Nanobody recognition of a DUF3168 domain-containing protein

A lone tryptophan marked the binding site on the target, a DUF3168 domain-containing protein from Alphaproteobacteria. It lay on a surface built mostly of β-strands, where aromatic and aliphatic side chains mingled with several arginines. All structures and binding effects described here were computed by a predictive model, and none was measured.

Target sequence: MSAELAFQAGLLGHLSASPSVQGVFGHPARLFDRAPGGIAYPFVSLGRGESESADGDGVDLIEHRLTLHVWGRRDDADSVKTGIGALRKALRAGVPELDGAWRCVTCHVVYADVFSASDSRLLHALVRVRALIEAG

Starting nanobody, 119 residues: QVQLQESGGGLVQAGGSLRLSCAASGSVSSIVVMGWYRQAPGKEREFVAAITDSGFADYRDSVKGRFTISRDNAKNTVYLQMNSLKPEDTAVYYCAAIVDEGERFEQYWGQGTQVTVSS

The predicted pose of the binder on its target:
């Protein structure tokens, strides 16, 4: 299993288990790699990830960056902002547990922005997550 | 830096169809959203449709069911299939992209392509 796949699975599991995330995105939490049609708001979907080697002497490290898409209704704008906060809180509480030979060393939200079209009923937030992943 | 190039605009009769294309070049691996806005003379630019890097699409209510946005990630190209066109759809259509710049998200714009729907 690649570090990227291990991280995505671990991240979804970690966020899904968070009470703060469940409080905003439901139980079971509406967090998806690929969102199904007709899903209720708010929800989160995974975007593209990028990995770069961050190796030093005797240490195999991978820096992984991932974009999360948070969707909410415009008439419930607080849900998107609260959702970003819940994601930050879940990652401050601990790092994702990863399968295989991988260990997440750090994982946090590095920045987020809210976007909306003036005539859309949706708000869309982009949340950038950075993780350091070590081969165990 | 991302550059966006629209194509596929033109003149069509009401009820007809057009397909717009927007090809992205430059730092395309950092694009997280692509979409379309439009501007009719004397009006503000308005949202039409957007699609994320995970494939989720969002639409302006007035085009939902008539327009379909899709994305070819291998070509870094977004398409807008416009069916059942109405004179009210007449506008310059602009491609837009949201790009992760490493410390913030930025929005980039194409030059626009004219769509004219005659009655």
């Amino acid at each position: 299993m690649s570090a990227e796949l291990a991280f995505q699975a671990g991240l979804l599991g970690h966020l899904s288990a968070s009470p703060s995330v469940q409080g905003v995105f439901g139980h079971p939490a509406r967090l998806f790699d690929r969102a199904p049609g007709g899903i209720a708001y708010p929800f989160v979907s995974l975007g593209r990830g990028e990995s770069e080697s961050a190796d030093g002497d005797g240490v195999d490290l991978i820096e992984h960056r991932l974009t999360l898409h948070v969707w909410g209704r415009r008439d419930d704008a607080d849900s998107v902002k609260t959702g970003i906060g819940a994601l930050r809180k879940a990652l401050r509480a601990g790092v994702p547990e990863l399968d295989g030979a991988w260990r997440c060393v750090t994982c946090h939200v590095v920045y987020a922005d809210v976007f909306s079209a003036s005539d859309s009923r949706l708000l869309h937030a982009l949340v950038r997550v950075r993780a350091l992943i070590e081969a165990g | 830096q991302v550059q966006l190039q629209e194509s596929g605009g033109g003149l069509v009769q009401a009820g007809g169809s057009l397909r717009l294309s927007c090809a992205a070049s430059g730092s395309v691996s950092s694009i997280v959203v692509m979409g379309w806005y439009r501007q009719a003379p004397g009006k503000e630019r308005e949202f039409v449709a957007a699609i994320t890097d995970s494939g989720f699409a969002d639409y302006r209510d007035s085009v939902k069911g008539r327009f379909t946005i899709s994305r070819d990630n291998a070509k870094n190209t977004v398409y807008l299939q416009m069916n059942s066109l109405k004179p009210e759809d007449t506008a310059v259509y602009y491609c837009a992209a949201i790009v992760d710049e490493g410390e913030r998200f930025e929005q980039y714009w194409g030059q626009g392509t004219q769509v004219t729907v005659s009655s």

Residues are numbered sequentially along each chain, without an antibody scheme. At the start, the binder's CDR2 loop met that tryptophan, W71, through T52, F56 and D58. CDR1 rested on the target's T67 and L126, and CDR3 covered its Y111, F115, L126 and R128. Framework residues R60 and D61 formed salt bridges with the target's D119 and R121. Each candidate was made by substitution in the working design, the best nanobody up to that point, and was compared with it.

1. S29R with V33I, both in CDR1: a worse binder, as modelled. Binder S29 had only grazed the target's E50, while V33 had rested against target L126. The candidate could not be placed reliably, so no new contacts explained the loss, and neither substitution could be singled out. The starting nanobody remained the working design.

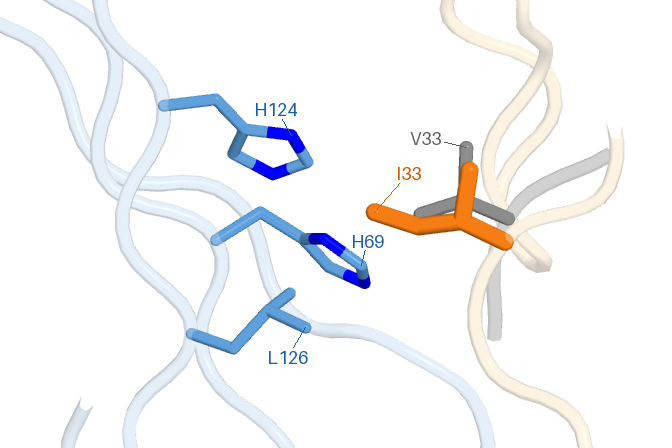
V33I is shown with the old side chain in gray, the new one in orange, and target residues H69, H124 and L126 in blue. These views use one predicted model apiece and draw its polar contacts as dashes; the text counts only contacts that most of the models share.

2. Per the model, V32I in CDR1 with D100A in CDR3 probably boosted affinity greatly. Binder V32 had touched the target's T67 and L126, and isoleucine kept the T67 contact. D100 had made a hydrogen bond to target Y111 and a salt bridge to R128, but lay close to the like-charged E50. Alanine merely brushed the target. Elsewhere, binder F56 reached target Y41, and binder E103 reached target V110. Relief of repulsion may have outweighed the lost polar bonds, although the larger side chain at position 32 could also have contributed. Both substitutions were carried forward.

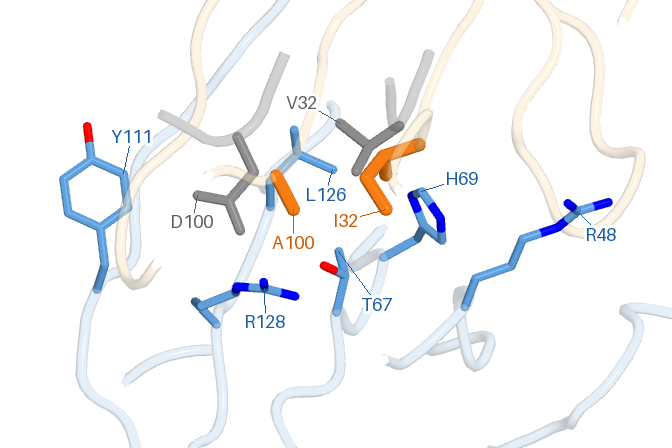
V32I and D100A are shown with target residues R48, T67, H69, Y111, L126 and R128.

3. For binding to the target, D58Y in CDR2 with F105V in CDR3 was predicted to be strongly detrimental. Binder D58 had lain against the target's W71 and L122 and hydrogen-bonded to its S120. The F105 ring had spanned target T67, Y111, F115, L126 and R128. No dependable complex emerged. Valine was plausibly too small for that broad patch, and tyrosine may have crowded the aspartate's site. Neither was kept.

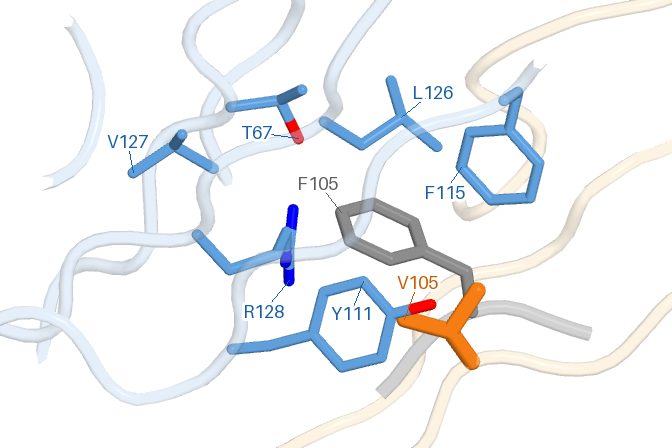
F105V is shown among target residues T67, Y111, F115, L126 and R128.

4. T52Q in CDR2 with E103A in CDR3: a far worse binder in the prediction. Binder T52 had sat against the target's H69 and W71, and E103 against its V110. The model found no convincing arrangement. A long glutamine may have fitted poorly beside the two rings, but its effect could not be separated from that of the alanine. The pair was discarded.

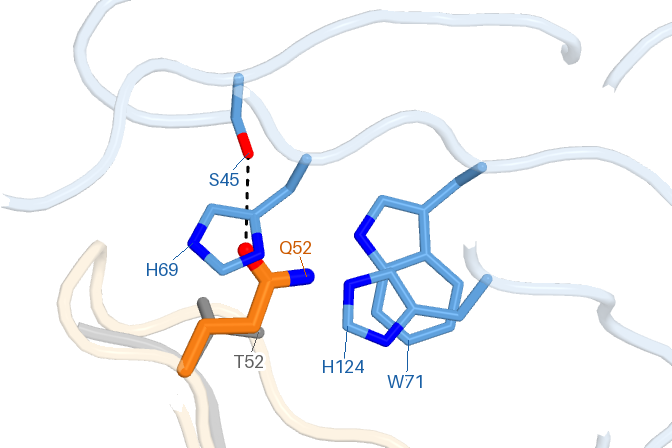
T52Q is shown near target residues S45, H69, W71 and H124.

5. Per the model, S54N in CDR2 probably raised affinity. Serine had hydrogen-bonded to the target's S45. Asparagine preserved that bond and added one to the backbone of target L46, suggesting that the longer amide reached a partner beyond the hydroxyl's range. S54N joined the working design.

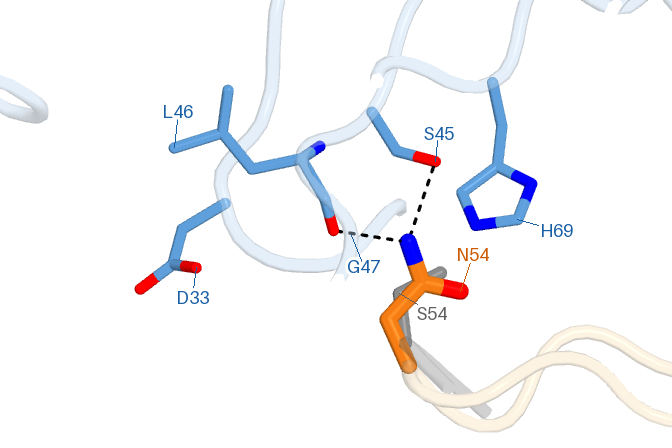
S54N is shown with target residues D33, S45, L46, G47 and H69.

6. For binding, S29R in CDR1 with D53P in CDR2 was computed to be severely detrimental. By this stage, binder S29 made a backbone hydrogen bond to target R48. D53 had nestled against the target's G47 and R48, hydrogen-bonding to the R48 backbone and to H69. The candidate's placement was uncertain. Proline lacks a hydrogen-bonding side chain and constrains the backbone, which offered a likely explanation, though S29R could have shared the blame. Both were dropped.

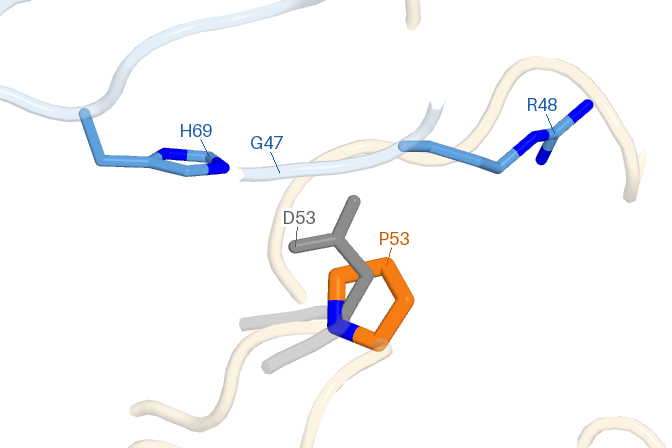
D53P is shown beside target residues G47, R48 and H69.

7. R104G in CDR3: essentially no change in predicted binding. Arginine had leaned on the target's Y111, whereas glycine only skimmed Y111 and R128. The arginine contact apparently contributed little on balance. The working design retained R104.

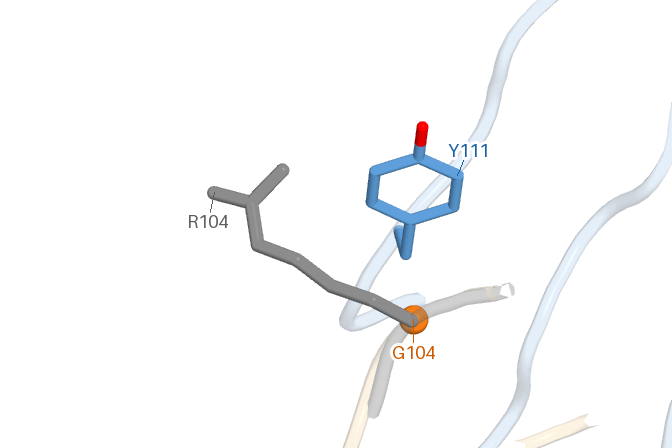
R104G is shown next to target residue Y111.

8. Per the model, S29R in CDR1 with T52S in CDR2 probably lowered affinity. Binder R29 kept the backbone hydrogen bond to target R48 but brought a positive charge close to that arginine. Serine, lacking threonine's methyl group, barely reached the target's H69, against which T52 had fitted. Repulsion, looser packing or both could have been responsible, and the pair was set aside.

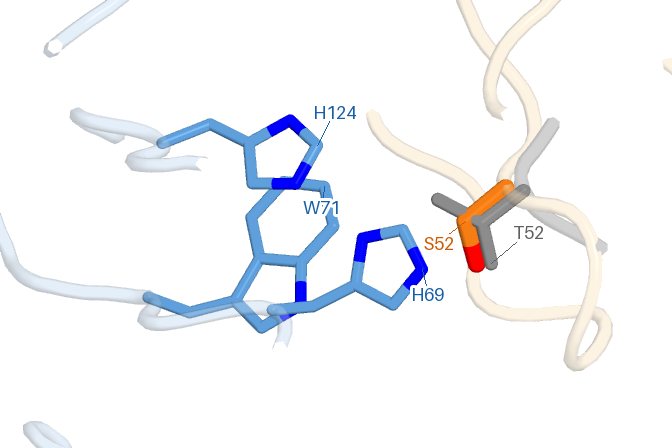
T52S is shown with target residues H69, W71 and H124.

9. For binding to the target, T52A alone was predicted to be detrimental. Threonine's packing against target H69 gave way to faint contact with H69 and W71. Binder V33 gained a contact with target L126, but binder D58 and R60 lost their packing against target W71 and D119, respectively. Threonine's branched shape therefore seemed to help seat CDR2, and it was retained.

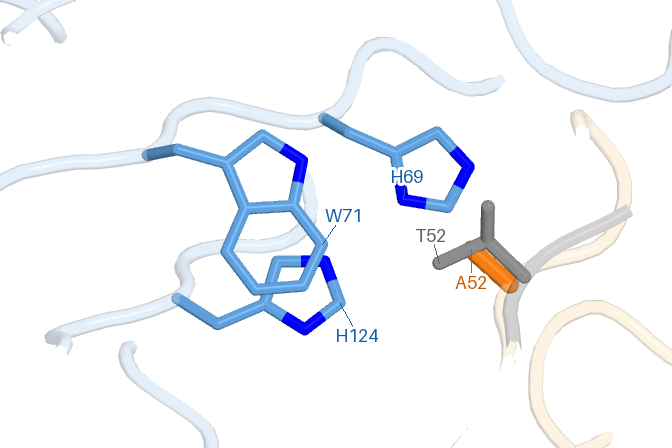
T52A is shown facing target residues H69, W71 and H124.

10. I31Y in CDR1 with E103D in CDR3: a better binder, as modelled. Binder I31 had scarcely touched target R48, and tyrosine found no steady partner. Aspartate kept the glutamate's contact with target V110, packed against R130, and formed salt bridges with both R65 and R130. Binder S30 gained packing and a hydrogen bond with target E50, while S29 lost its bond to target R48 and R60 its packing on target D119. The shorter acid may have suited the arginine pair better, but the shift in CDR1 contacts could also have mattered. Both substitutions were carried forward.

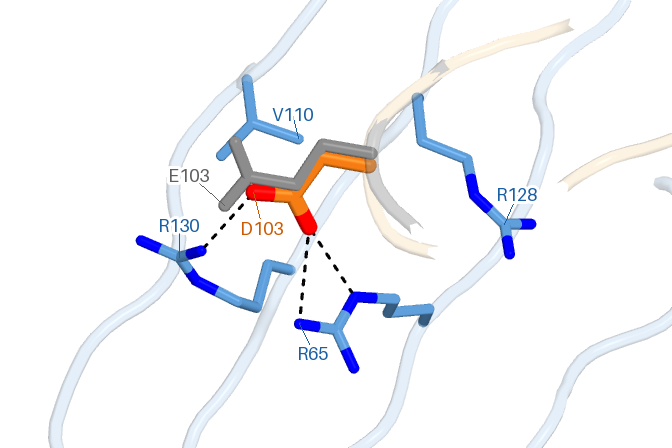
E103D is shown with target residues R65, V110, R128 and R130.

11. Per the model, G102F in CDR3 probably left affinity about the same. The backbone hydrogen bond to target R128 persisted, and the new ring lay against target R65. The added contact brought no evident benefit, so glycine stayed.

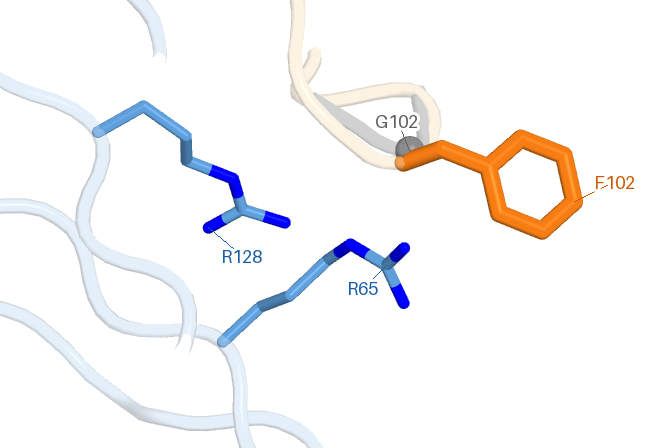
G102F is shown near target residues R65 and R128.

12. For binding, D53Y in CDR2 with I98L in CDR3 was predicted to be highly detrimental. Binder D53 had hydrogen-bonded to the target's R48 backbone and H69, and I98 had contacted its F115 and L126. No trustworthy binding mode was found. Tyrosine may have been too bulky for the aspartate's niche, while the effect of leucine's different branching remained unresolved. Neither was adopted.

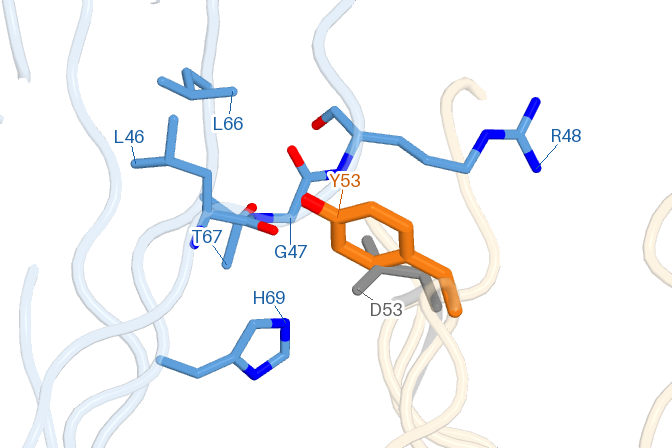
D53Y, laid onto the earlier design's pose, is shown with target residues G47, R48, T67 and H69.

13. D53S alone: a far worse binder by computation. Aspartate had fitted against the target's G47 and R48 and bonded to the R48 backbone and H69, whereas the serine candidate had no well-defined position. Since even a small polar replacement failed, the site appeared to depend on the carboxylate's reach, charge or bonding geometry. D53 was kept.

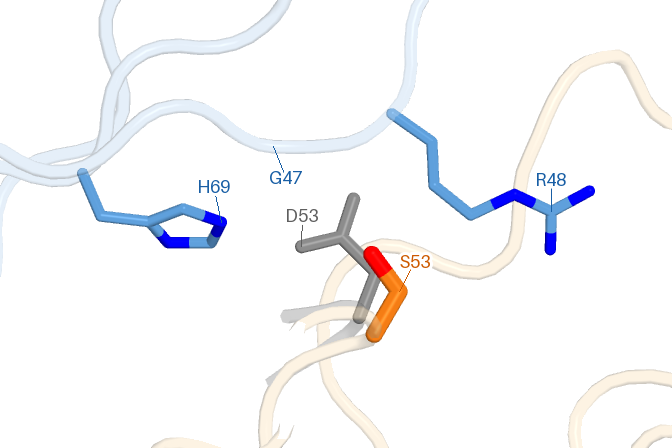
D53S, overlaid on the earlier design's pose, is shown with target residues G47, R48 and H69.

14. Per the model, D53S in CDR2 with D103H in CDR3 probably lowered affinity sharply. The pair removed both the carboxylate bonded to target R48 and H69 and the one bridging target R65 and R130, and no reliable complex resulted. D53S had already caused a large predicted loss alone, so little could be learned about histidine. The working design was unchanged.

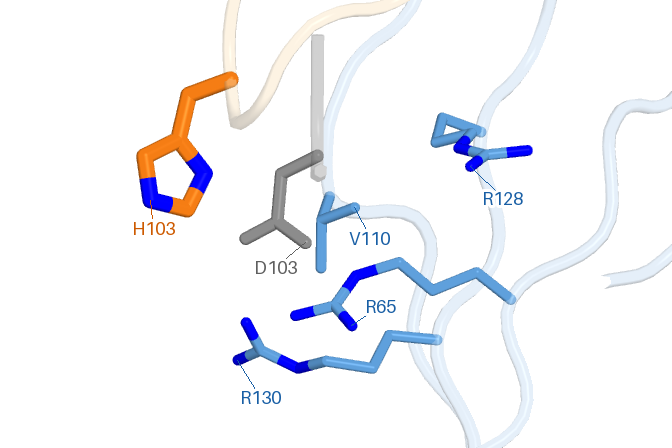
D103H, placed in the earlier design's pose, is shown with target residues R65, V110, R128 and R130.

15. For binding to the target, I32K in CDR1 was computed to be strongly detrimental. Isoleucine had by then been in contact with both T67 and L126 of the target, and the lysine candidate could not be positioned with confidence. Burying a charge on this largely nonpolar patch, near target R48, was probably costly. I32 stayed.

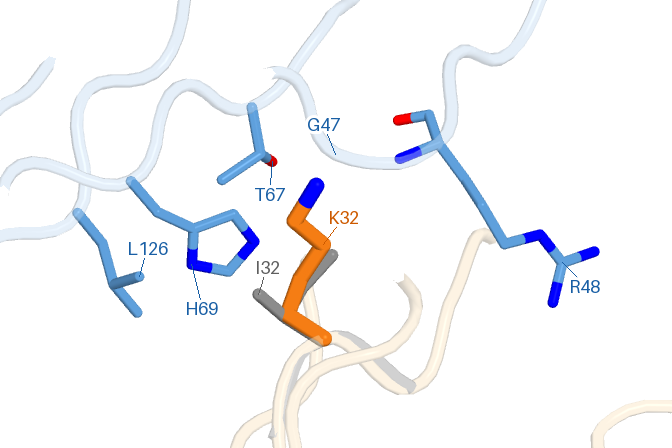
I32K, laid onto the earlier design's pose, is shown with target residues R48, T67, H69 and L126.

16. N54R in CDR2 with D103Q in CDR3: a much worse binder in the prediction. Binder N54 had hydrogen-bonded to the target's S45 and L46 backbone and, through its own backbone, to R34. D103 had paired with target R65 and R130. The model gave no credible placement. Arginine may have been too large and too positive near R34, and neutral glutamine could not form salt bridges, but their shares of the loss were unknown. Both were rejected.

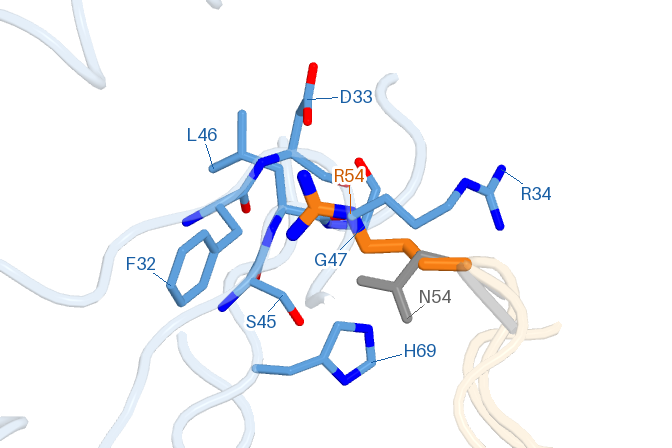
N54R, overlaid on the earlier design's pose, is shown with target residues D33, R34, S45 and L46.

The best design overall was candidate 10, carrying I31Y, V32I, S54N, D100A and E103D. It was predicted to bind far better than the starting nanobody, and its interface was modelled with confidence.

Final sequence: QVQLQESGGGLVQAGGSLRLSCAASGSVSSYIVMGWYRQAPGKEREFVAAITDNGFADYRDSVKGRFTISRDNAKNTVYLQMNSLKPEDTAVYYCAAIVAEGDRFEQYWGQGTQVTVSS

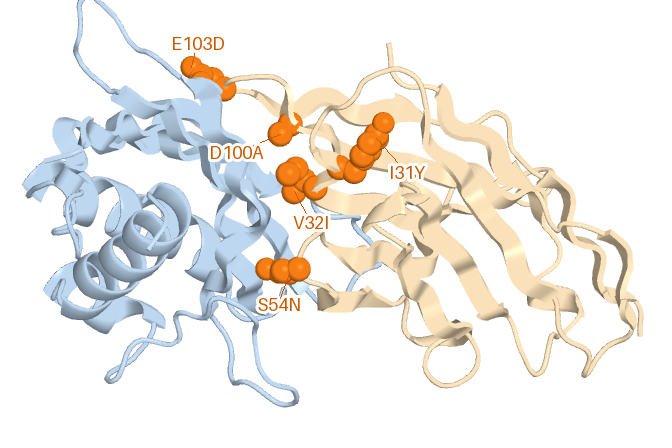
The final complex is shown with the target in pale blue, the binder in pale orange, and the side chains that differ from the start as orange spheres.

The predictions favored a closely fitted, polar CDR2. Binder position 53 called for aspartate against the target's R48 backbone and H69, position 52 for threonine against H69, and position 54 for asparagine reaching S45 and L46. Nonpolar contact came from binder I32 on target T67 and L126, and from I98 and F105 around target F115 and L126. Binder F56 and D58 covered target W71, while binder D103 met the target's R65 and R130. Of these supporting residues, only I32 was replaced on its own, so the case for the others rested on contacts and, where tried, paired substitutions.

Binder positions 102 and 104 each tolerated a large change in side-chain size without predicted gain. The predictions argued against replacing D53, trimming T52 or placing lysine at position 32. More tentatively, they disfavored like charges across the interface, namely an acid at binder position 100 near target E50 and an arginine at position 29 near target R48.